The chemical problem at this site was to satisfy charged and greasy surfaces at once. A helix presented two aspartates, a glutamine and an arginine, while aromatic and aliphatic side chains lay on the strands and loops nearby. The target was a putative Se/S carrier protein-like domain-containing protein from Peptococcaceae, possibly one domain of it, and the binder was a 126-residue nanobody.

Target sequence: MVEQEFYVISFESTHYAIMTEKKLKEKFPVDMVPTPRCITASCGLSLKIHADLIQDVIRELKAANLDVKMFNLYVIKRTPQGDEARKIDWQ

Starting nanobody: DVQLVESGGGLVQAGGSLRVSCAASGRTDSINAMGWFRQAPGKEREFVAAIYWSIGYTYYADSVKGRFTISRDSAKNTVYLQMNSLKPEDTAVYYCAARLRLRSASEITDPPSYYWGQGTQVTVSS

Folding the sequences together gives this model.
């Protein structure tokens, strides 16, 4: 059995979190969640993205021309010692 | 490798219905999504509908929303497109497509290629 990874978009402001959620929910079932403890971000809200959706979500974010300084993409891996985050360069 | 075989195309009158199927074989345990594209003569291939395999979420082009329904039979590795209220502008070759799951996050910027079926002709007459 392979341990699943999932993706999180973190934000530097609540405005961007809400705006991005609204845009993405037009097309995808995304979840607003508390920002994982393993991520440093200014805003306590993040979007959790299922791994099956991430390719299409990234395409939509690029098409929306959002300010790239206001959010970051992470992959989260669950381990016995806790969640580990890695920042993804998606541009 | 994934192999895709479409079936169920044919001739139908406007306002009618038709169901096309696509069976996947080979490395089907890695399928992320399957779906349908179509290409009319002289036009570019356009997206019709997709289903995300593990979560069952469906997505449709605006031109077919409300008329077409995509579904799956996971046990048979088969996707279906039920096409209702057909119009002459739906006439096209319908291609099945499959996309594999990313092996790692590093593939986000260089995702794997799509697999394509041979296509099945759907003709809607007046």
């Amino acid at each position: 059995m392979v341990e699943q990874e999932f993706y999180v978009i973190s934000f530097e402001s609540t405005h961007y979190a809400i705006m991005t959620e609204k845009k993405l929910k037009e097309k995808f079932p995304v979840d607003m969640v508390p920002t994982p403890r393993c991520i440093t971000a200014s805003c306590g809200l993040s979007l959790k993205i299922h791994a099956d959706l991430i390719q299409d979500v990234i395409r939509e974010l690029k098409a929306a021309n959002l300010d790239v300084k206001m959010f970051n993409l992470y992959v989260i891996k669950r381990t016995p010692q806790g969640d580990e985050a890695r920042k993804i360069d998606w541009q | 490798d994934v192999q895709l075989v479409e079936s169920g195309g044919g001739l139908v009158q406007a306002g009618g219905s038709l169901r096309v199927s696509c069976a996947a074989s080979g490395r089907t345990d890695s399928i992320n999504a399957m779906g349908w594209f179509r290409q009319a003569p002289g036009k570019e291939r356009e997206f019709v509908a997709a289903i995300y395999w593990s979560i069952g979420y469906t997505y449709y082009a605006d031109s077919v929303k409300g008329r077409f329904t995509i579904s799956r039979d996971s046990a048979k590795n088969t996707v279906y497109l039920q096409m209702n209220s057909l119009k002459p502008e739906d006439t096209a070759v319908y291609y099945c497509a499959a996309r594999l799951r990313l092996r790692s996050a590093s593939e986000i910027t260089d995702p794997p290629s799509y697999y394509w079926g041979q296509g099945t002709q759907v003709t809607v007459s007046s």

Every structure and every change in binding described here came from a computer prediction, and none was measured. Each candidate was built on the working design, meaning the best so far, and compared with it. Residues are numbered sequentially along each chain, without an antibody numbering scheme, and edits always refer to the binder.

## Candidate 1: S54R and Y57H

In the binder's CDR2 loop, S54 hydrogen-bonded to target D52, while Y57 bonded to the backbone of target K27 and rested against K27, F28 and P29. The pair was flagged for a possible affinity gain and carried forward. R54 formed a salt bridge with D52, and H57 kept the backbone bond and the P29 contact. Giving the carboxylate a charged partner probably helped, though this candidate could not separate the edits.

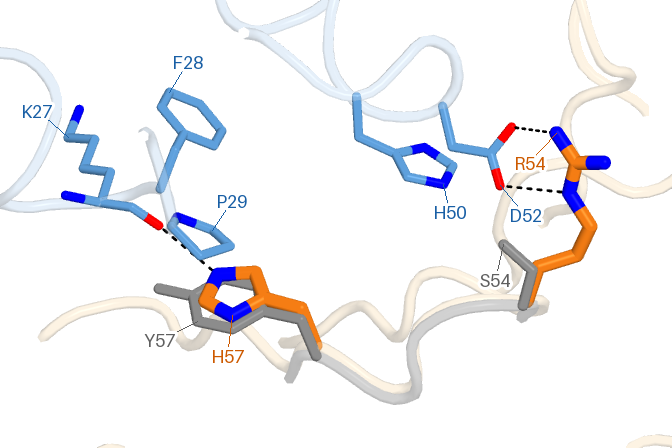
Y57H and S54R near target K27, F28, P29, H50 and D52, with old side chains gray, new ones orange and target residues blue. The close-ups each come from a single predicted structure, whose polar contacts are dashed; the text counts only contacts that most of the models share.

## Candidate 2: N32R and T109Y

Binder N32, in CDR1, lay against target D52 and hydrogen-bonded to its backbone; T109, in CDR3, leaned on target W90. In silico, affinity declined sharply. The variant had no reliable placement on the target, so crowding by either larger side chain was only a guess.

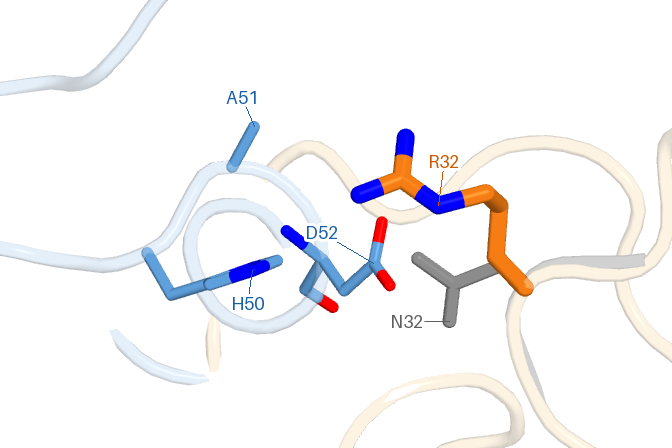
N32R, overlaid on the earlier design's pose, near target H50, A51 and D52.

## Candidate 3: Y52R

Binder Y52 lay across target D52, L53 and D56 and hydrogen-bonded to D56. Arginine was predicted to leave a much poorer binder, with no dependable pose. Nearby acids can make arginine look attractive, but the ring's fit apparently mattered more than added charge.

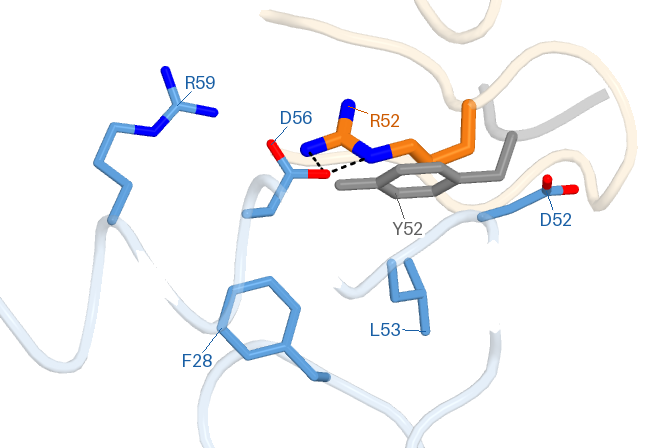
Y52R near target F28, D52, L53, D56 and R59.

## Candidate 4: N32H and T109H

Histidines replaced binder N32, the backbone partner of target D52, and T109, the neighbor of target W90. Modelled binding fell far short of the working design's. Again no trustworthy pose emerged, and the loss could not be assigned to either position.

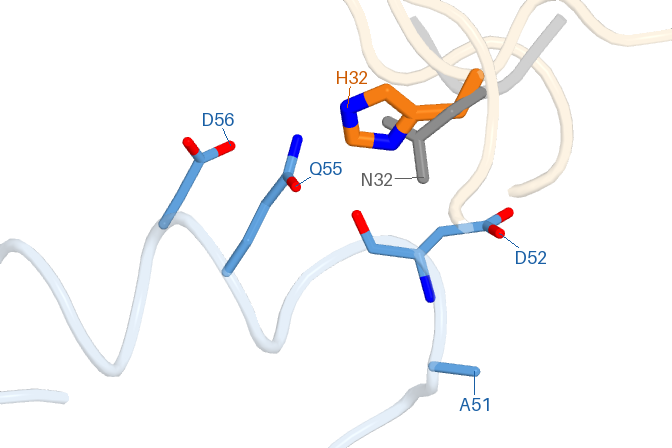
N32H near target A51, D52, Q55 and D56.

## Candidate 5: Y52H and P111Q

Binder Y52 spanned target D52, L53 and D56, while P111 in CDR3 only grazed target Q55. Predicted affinity fell. H52 kept the D56 hydrogen bond but packed only against L53, Q111 found no lasting partner, and binder R99 slipped off Q55. The smaller ring may have covered too little helix, although removing proline could also have loosened CDR3.

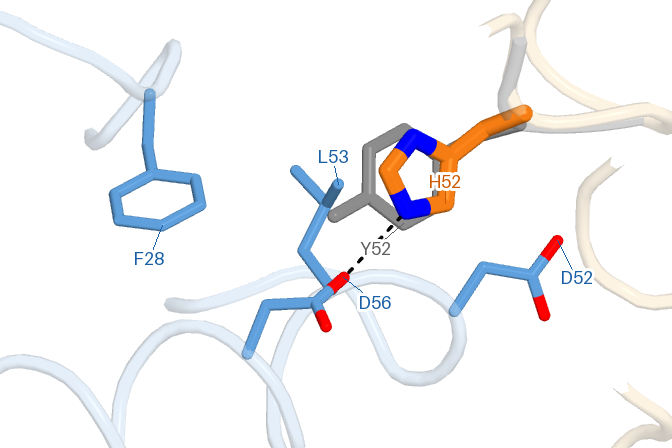
Y52H near target F28, D52, L53 and D56.

## Candidate 6: A105V

Binder A105, in CDR3, sat against target Y7 and V75 on the strands. The edit was flagged as probably making no difference to affinity and was not kept. Valine preserved those contacts and reached target I88, so extra hydrophobic bulk seemed to fit without helping.

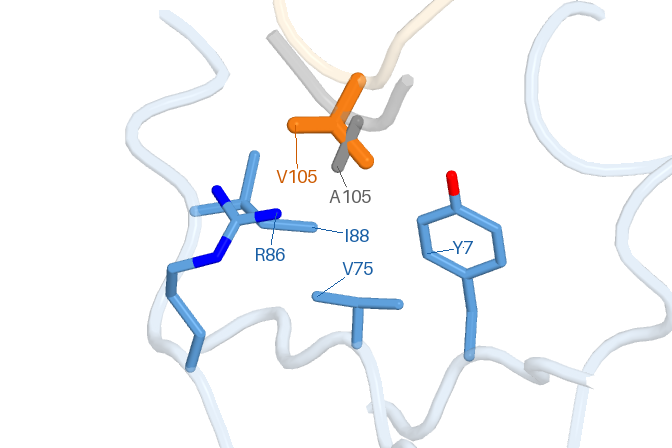
A105V near target Y7, V75, R86 and I88.

## Candidate 7: R99N and L100F

In CDR3, binder R99 formed a salt bridge with target D56 and lay against Q55, but also approached the like-charged R59. Binder L100 brushed Q55. In silico, affinity was on par with the working design, which stayed. Neither new residue held a contact, but the backbones of binder E107 and D110 bonded to Q55, and P112 met R59. These contacts, with less charge repulsion, may have offset the lost bridge.

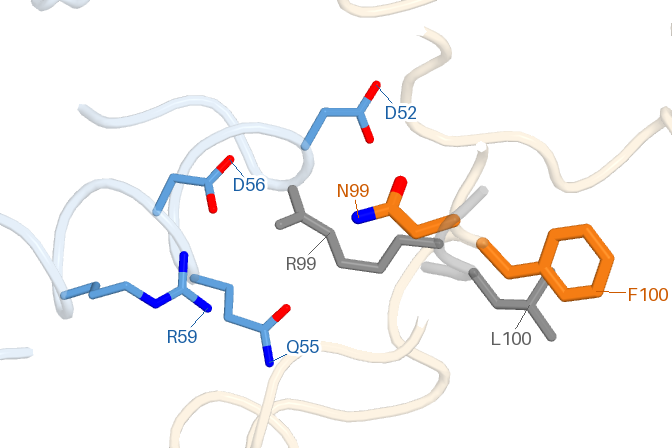
R99N and L100F near target D52, Q55, D56 and R59.

## Candidate 8: T109I

Binder T109 rested on target W90. Isoleucine was predicted to leave binding about unchanged and was not adopted. It merely skimmed target D89, which suggested that the W90 contact contributed little.

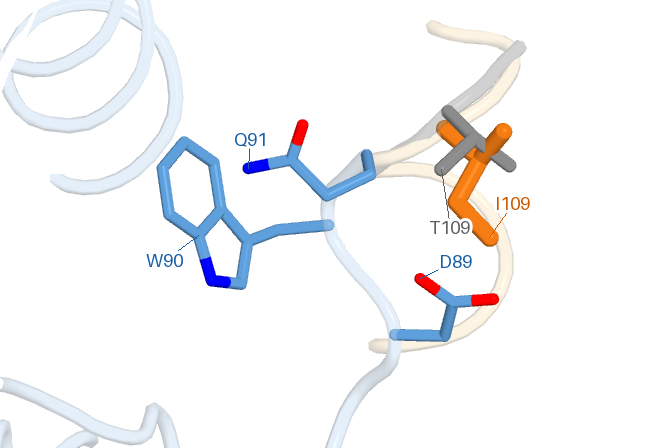
T109I near target D89, W90 and Q91.

## Candidate 9: R99N and I108H

Binder R99 paired with target D56, while I108 in CDR3 nestled among target Y7, I54 and I58. Modelled binding greatly underperformed the working design, and no credible pose was found. Since R99N had been tolerated alongside L100F, suspicion fell on placing polar histidine in a hydrophobic patch, though I108H was never tried alone.

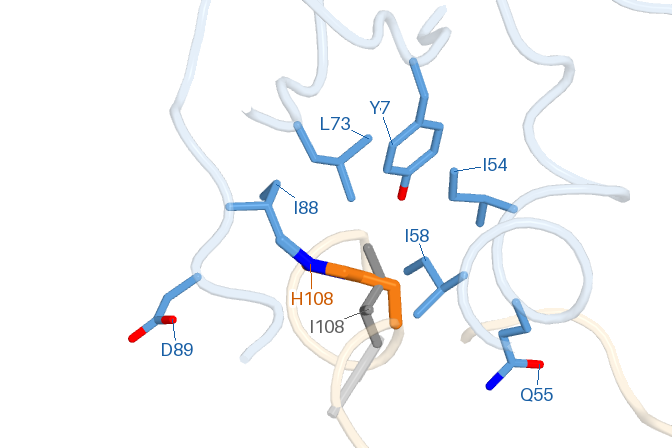
I108H near target Y7, I54, Q55, I58, L73, I88 and D89.

## Candidate 10: H57Y

Binder H57 bonded to the backbone of target K27 and touched P29. With tyrosine restored, predicted affinity stayed level, and histidine remained in the working design. Y57 kept the bond and regained packing against K27 and F28. Either ring evidently served, which pointed to S54R as the source of the first candidate's gain.

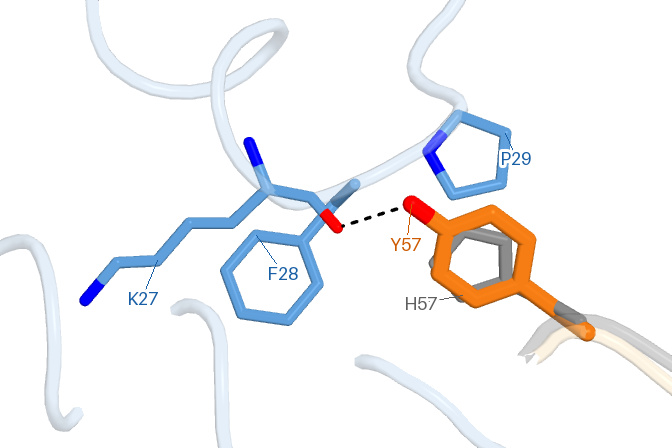
H57Y near target K27, F28 and P29.

## Candidate 11: Y52I and R54D

Binder Y52 hydrogen-bonded to target D56, and R54 paired with target D52. The flag was for a possible affinity loss. I52 still touched target D52 and L53 but could not bond to D56, which binder Y59 picked up. D54 put a negative charge beside D52. Both the repulsion and the missing ring were plausible causes.

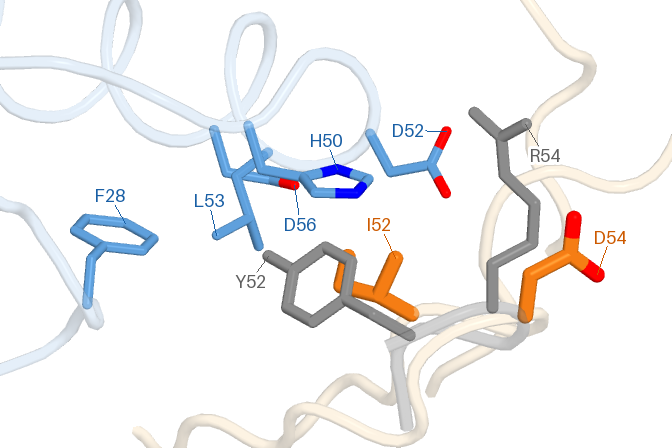
Y52I and R54D near target F28, H50, D52, L53 and D56.

## Candidate 12: N32G and L102Y

Binder N32 held the backbone of target D52, and L102 in CDR3 lay against target Q55. In silico, affinity declined. Y102 hydrogen-bonded to target Y7 and the A51 backbone, and packed against both residues, I54 and Q55. However, G32 made no stable contact, binder Y52 came off D52, and R99 came off Q55. Losing the asparagine may have outweighed whatever tyrosine offered.

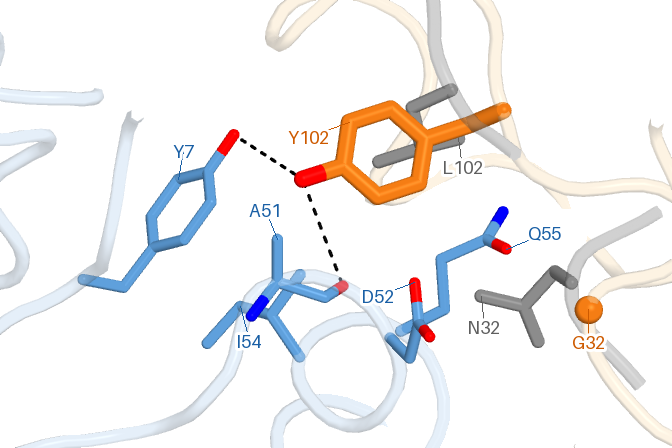
L102Y and N32G near target Y7, A51, D52, I54 and Q55.

## Candidate 13: Y52K

Binder Y52 covered target D52, L53 and D56. Lysine was predicted to make a poorer binder. It formed a salt bridge with D56, bonded to the D52 backbone and touched L53, yet binder H57 lost its bond to target K27. As with arginine, charge seemed no substitute for a broad, rigid ring.

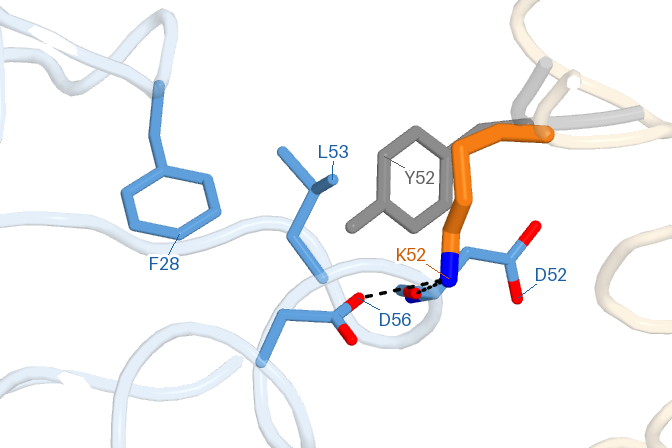
Y52K near target F28, D52, L53 and D56.

## Candidate 14: A105W

Binder A105 touched target Y7 and V75. The tryptophan variant's modelled binding paralleled that of the working design, so alanine stayed. W105 lay against target V75, R86 and I88 but gave up Y7. Like valine, it suggested a roomy position that did not reward size.

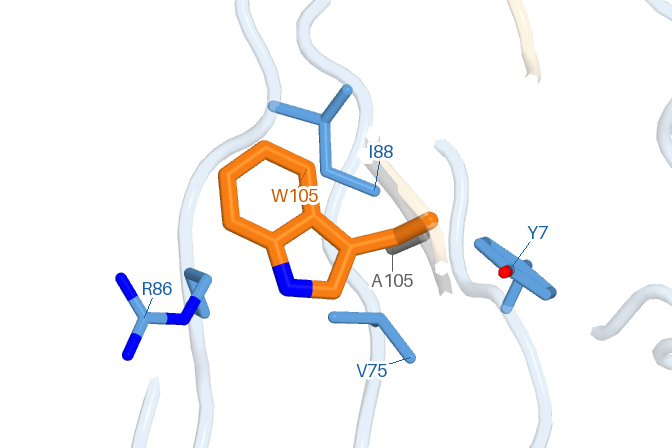
A105W near target Y7, V75, R86 and I88.

## Candidate 15: Y59L

Binder Y59, in CDR2, made only glancing contact with target K27. Predicted affinity rose, and the edit joined the working design. L59 settled against K27. Lysine has a hydrocarbon stem beneath its charged tip, and leucine may have fitted that stem better than the flat ring did.

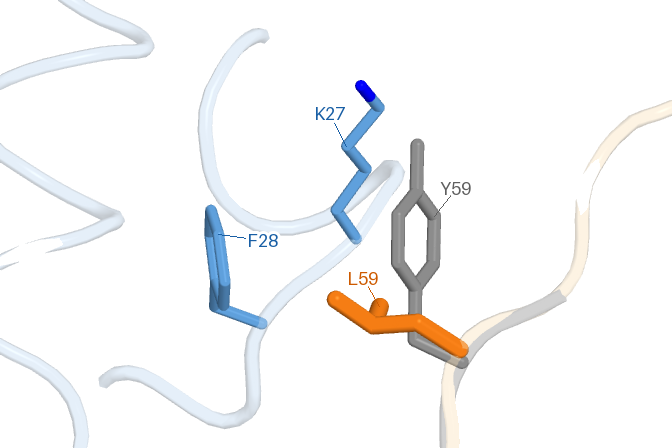
Y59L near target K27 and F28.

## Candidate 16: N32D and L102Q

Binder N32 bonded to the backbone of target D52, and L102 rested on target Q55. The pair was flagged for a possible large affinity loss. D32 brought a like charge close to D52, whose backbone now bonded to binder R99, and Q102 scarcely reached Q55. Repulsion and weaker packing could both have contributed.

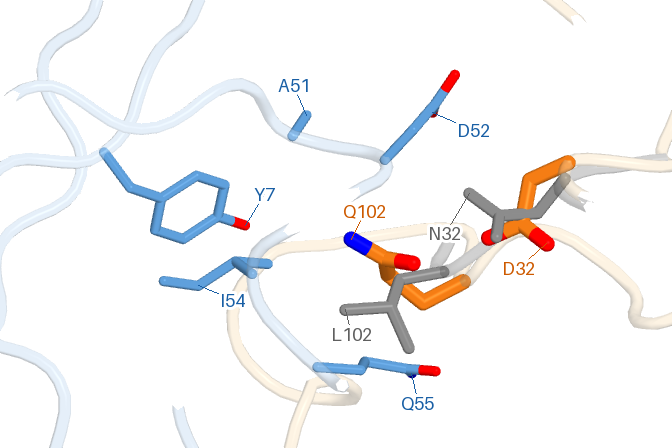
N32D and L102Q near target Y7, A51, D52, I54 and Q55.

## Candidate 17: R54E and R99E

Binder R54 and R99 formed salt bridges with target D52 and D56, respectively. In silico, affinity dropped steeply, and no convincing pose remained. Reversing both charges presumably set acids against acids, though each edit's share was unknown.

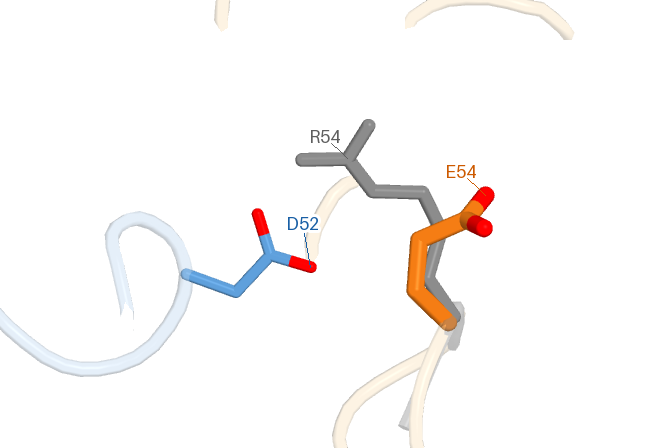
R54E, overlaid on the earlier design's pose, near target D52.

## Candidate 18: R101G

Binder R101, in CDR3, had paired with target D52 in the starting design but now only grazed it. Glycine was predicted to weaken binding. G101 had no persistent contact, while binder I108 gained one with target L73. The contacts did not explain the loss; a floppier loop or less positive charge might have.

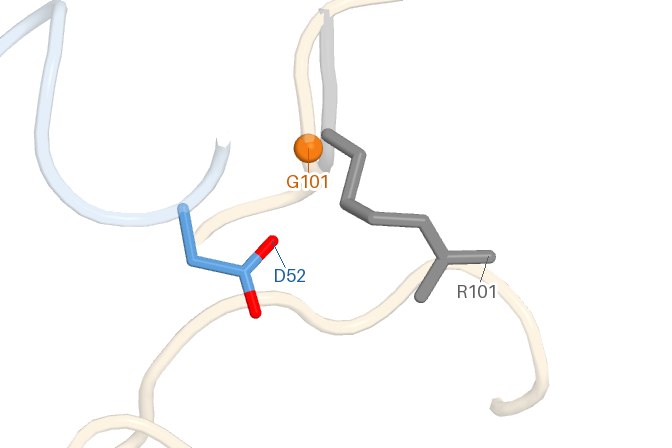
R101G near target D52.

## Candidate 19: L102Y and P112I

In CDR3, binder L102 lay against target Q55, which P112 just brushed. Modelled binding outperformed the working design, and both edits were kept. Y102 again packed against target Y7, A51, I54 and Q55, hydrogen-bonding to Y7 and the A51 backbone, this time with binder N32 intact. I112 covered Q55 and R59, and binder R99 no longer sat close to R59. Fuller packing and reduced repulsion probably helped, but neither edit was tested alone.

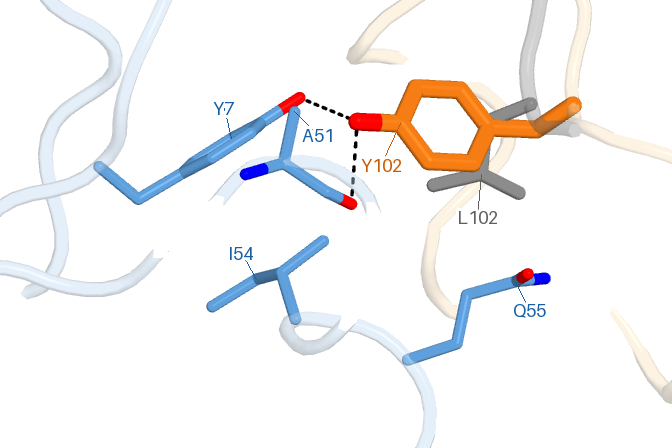
L102Y near target Y7, A51, I54 and Q55.

## What the target wanted

The best design overall carried S54R, Y57H, Y59L, L102Y and P112I. It had a confidently modelled interface and was predicted to bind far better than the starting nanobody.

Final nanobody: DVQLVESGGGLVQAGGSLRVSCAASGRTDSINAMGWFRQAPGKEREFVAAIYWRIGHTLYADSVKGRFTISRDSAKNTVYLQMNSLKPEDTAVYYCAARLRYRSASEITDPISYYWGQGTQVTVSS

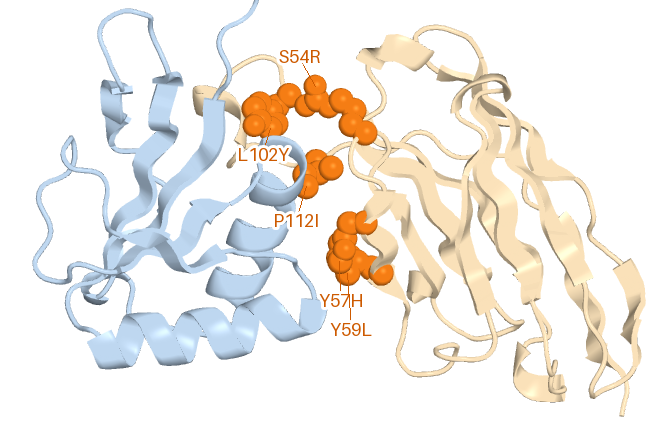
The final complex, with the target pale blue, the binder pale orange and side chains that differ from the start as orange spheres.

Around target D52 and D56, the predictions favored arginine at binder position 54 and tyrosine at 52, where every replacement fared worse. They also favored keeping R101 and, on the evidence of paired edits only, N32. Binder R99 supplied a salt bridge to D56 but was replaceable in one setting.

Elsewhere they favored close packing: leucine at binder position 59 against target K27, isoleucine at 108 among target Y7, I54 and I58, and the combination of Y102 and I112 along the helix. Position 57 accepted either ring tried, and extra bulk at 105 or isoleucine at 109 brought no benefit. The changes to avoid were acids facing the target's aspartates, trading binder Y52 for a positive charge and, probably, a polar side chain at 108.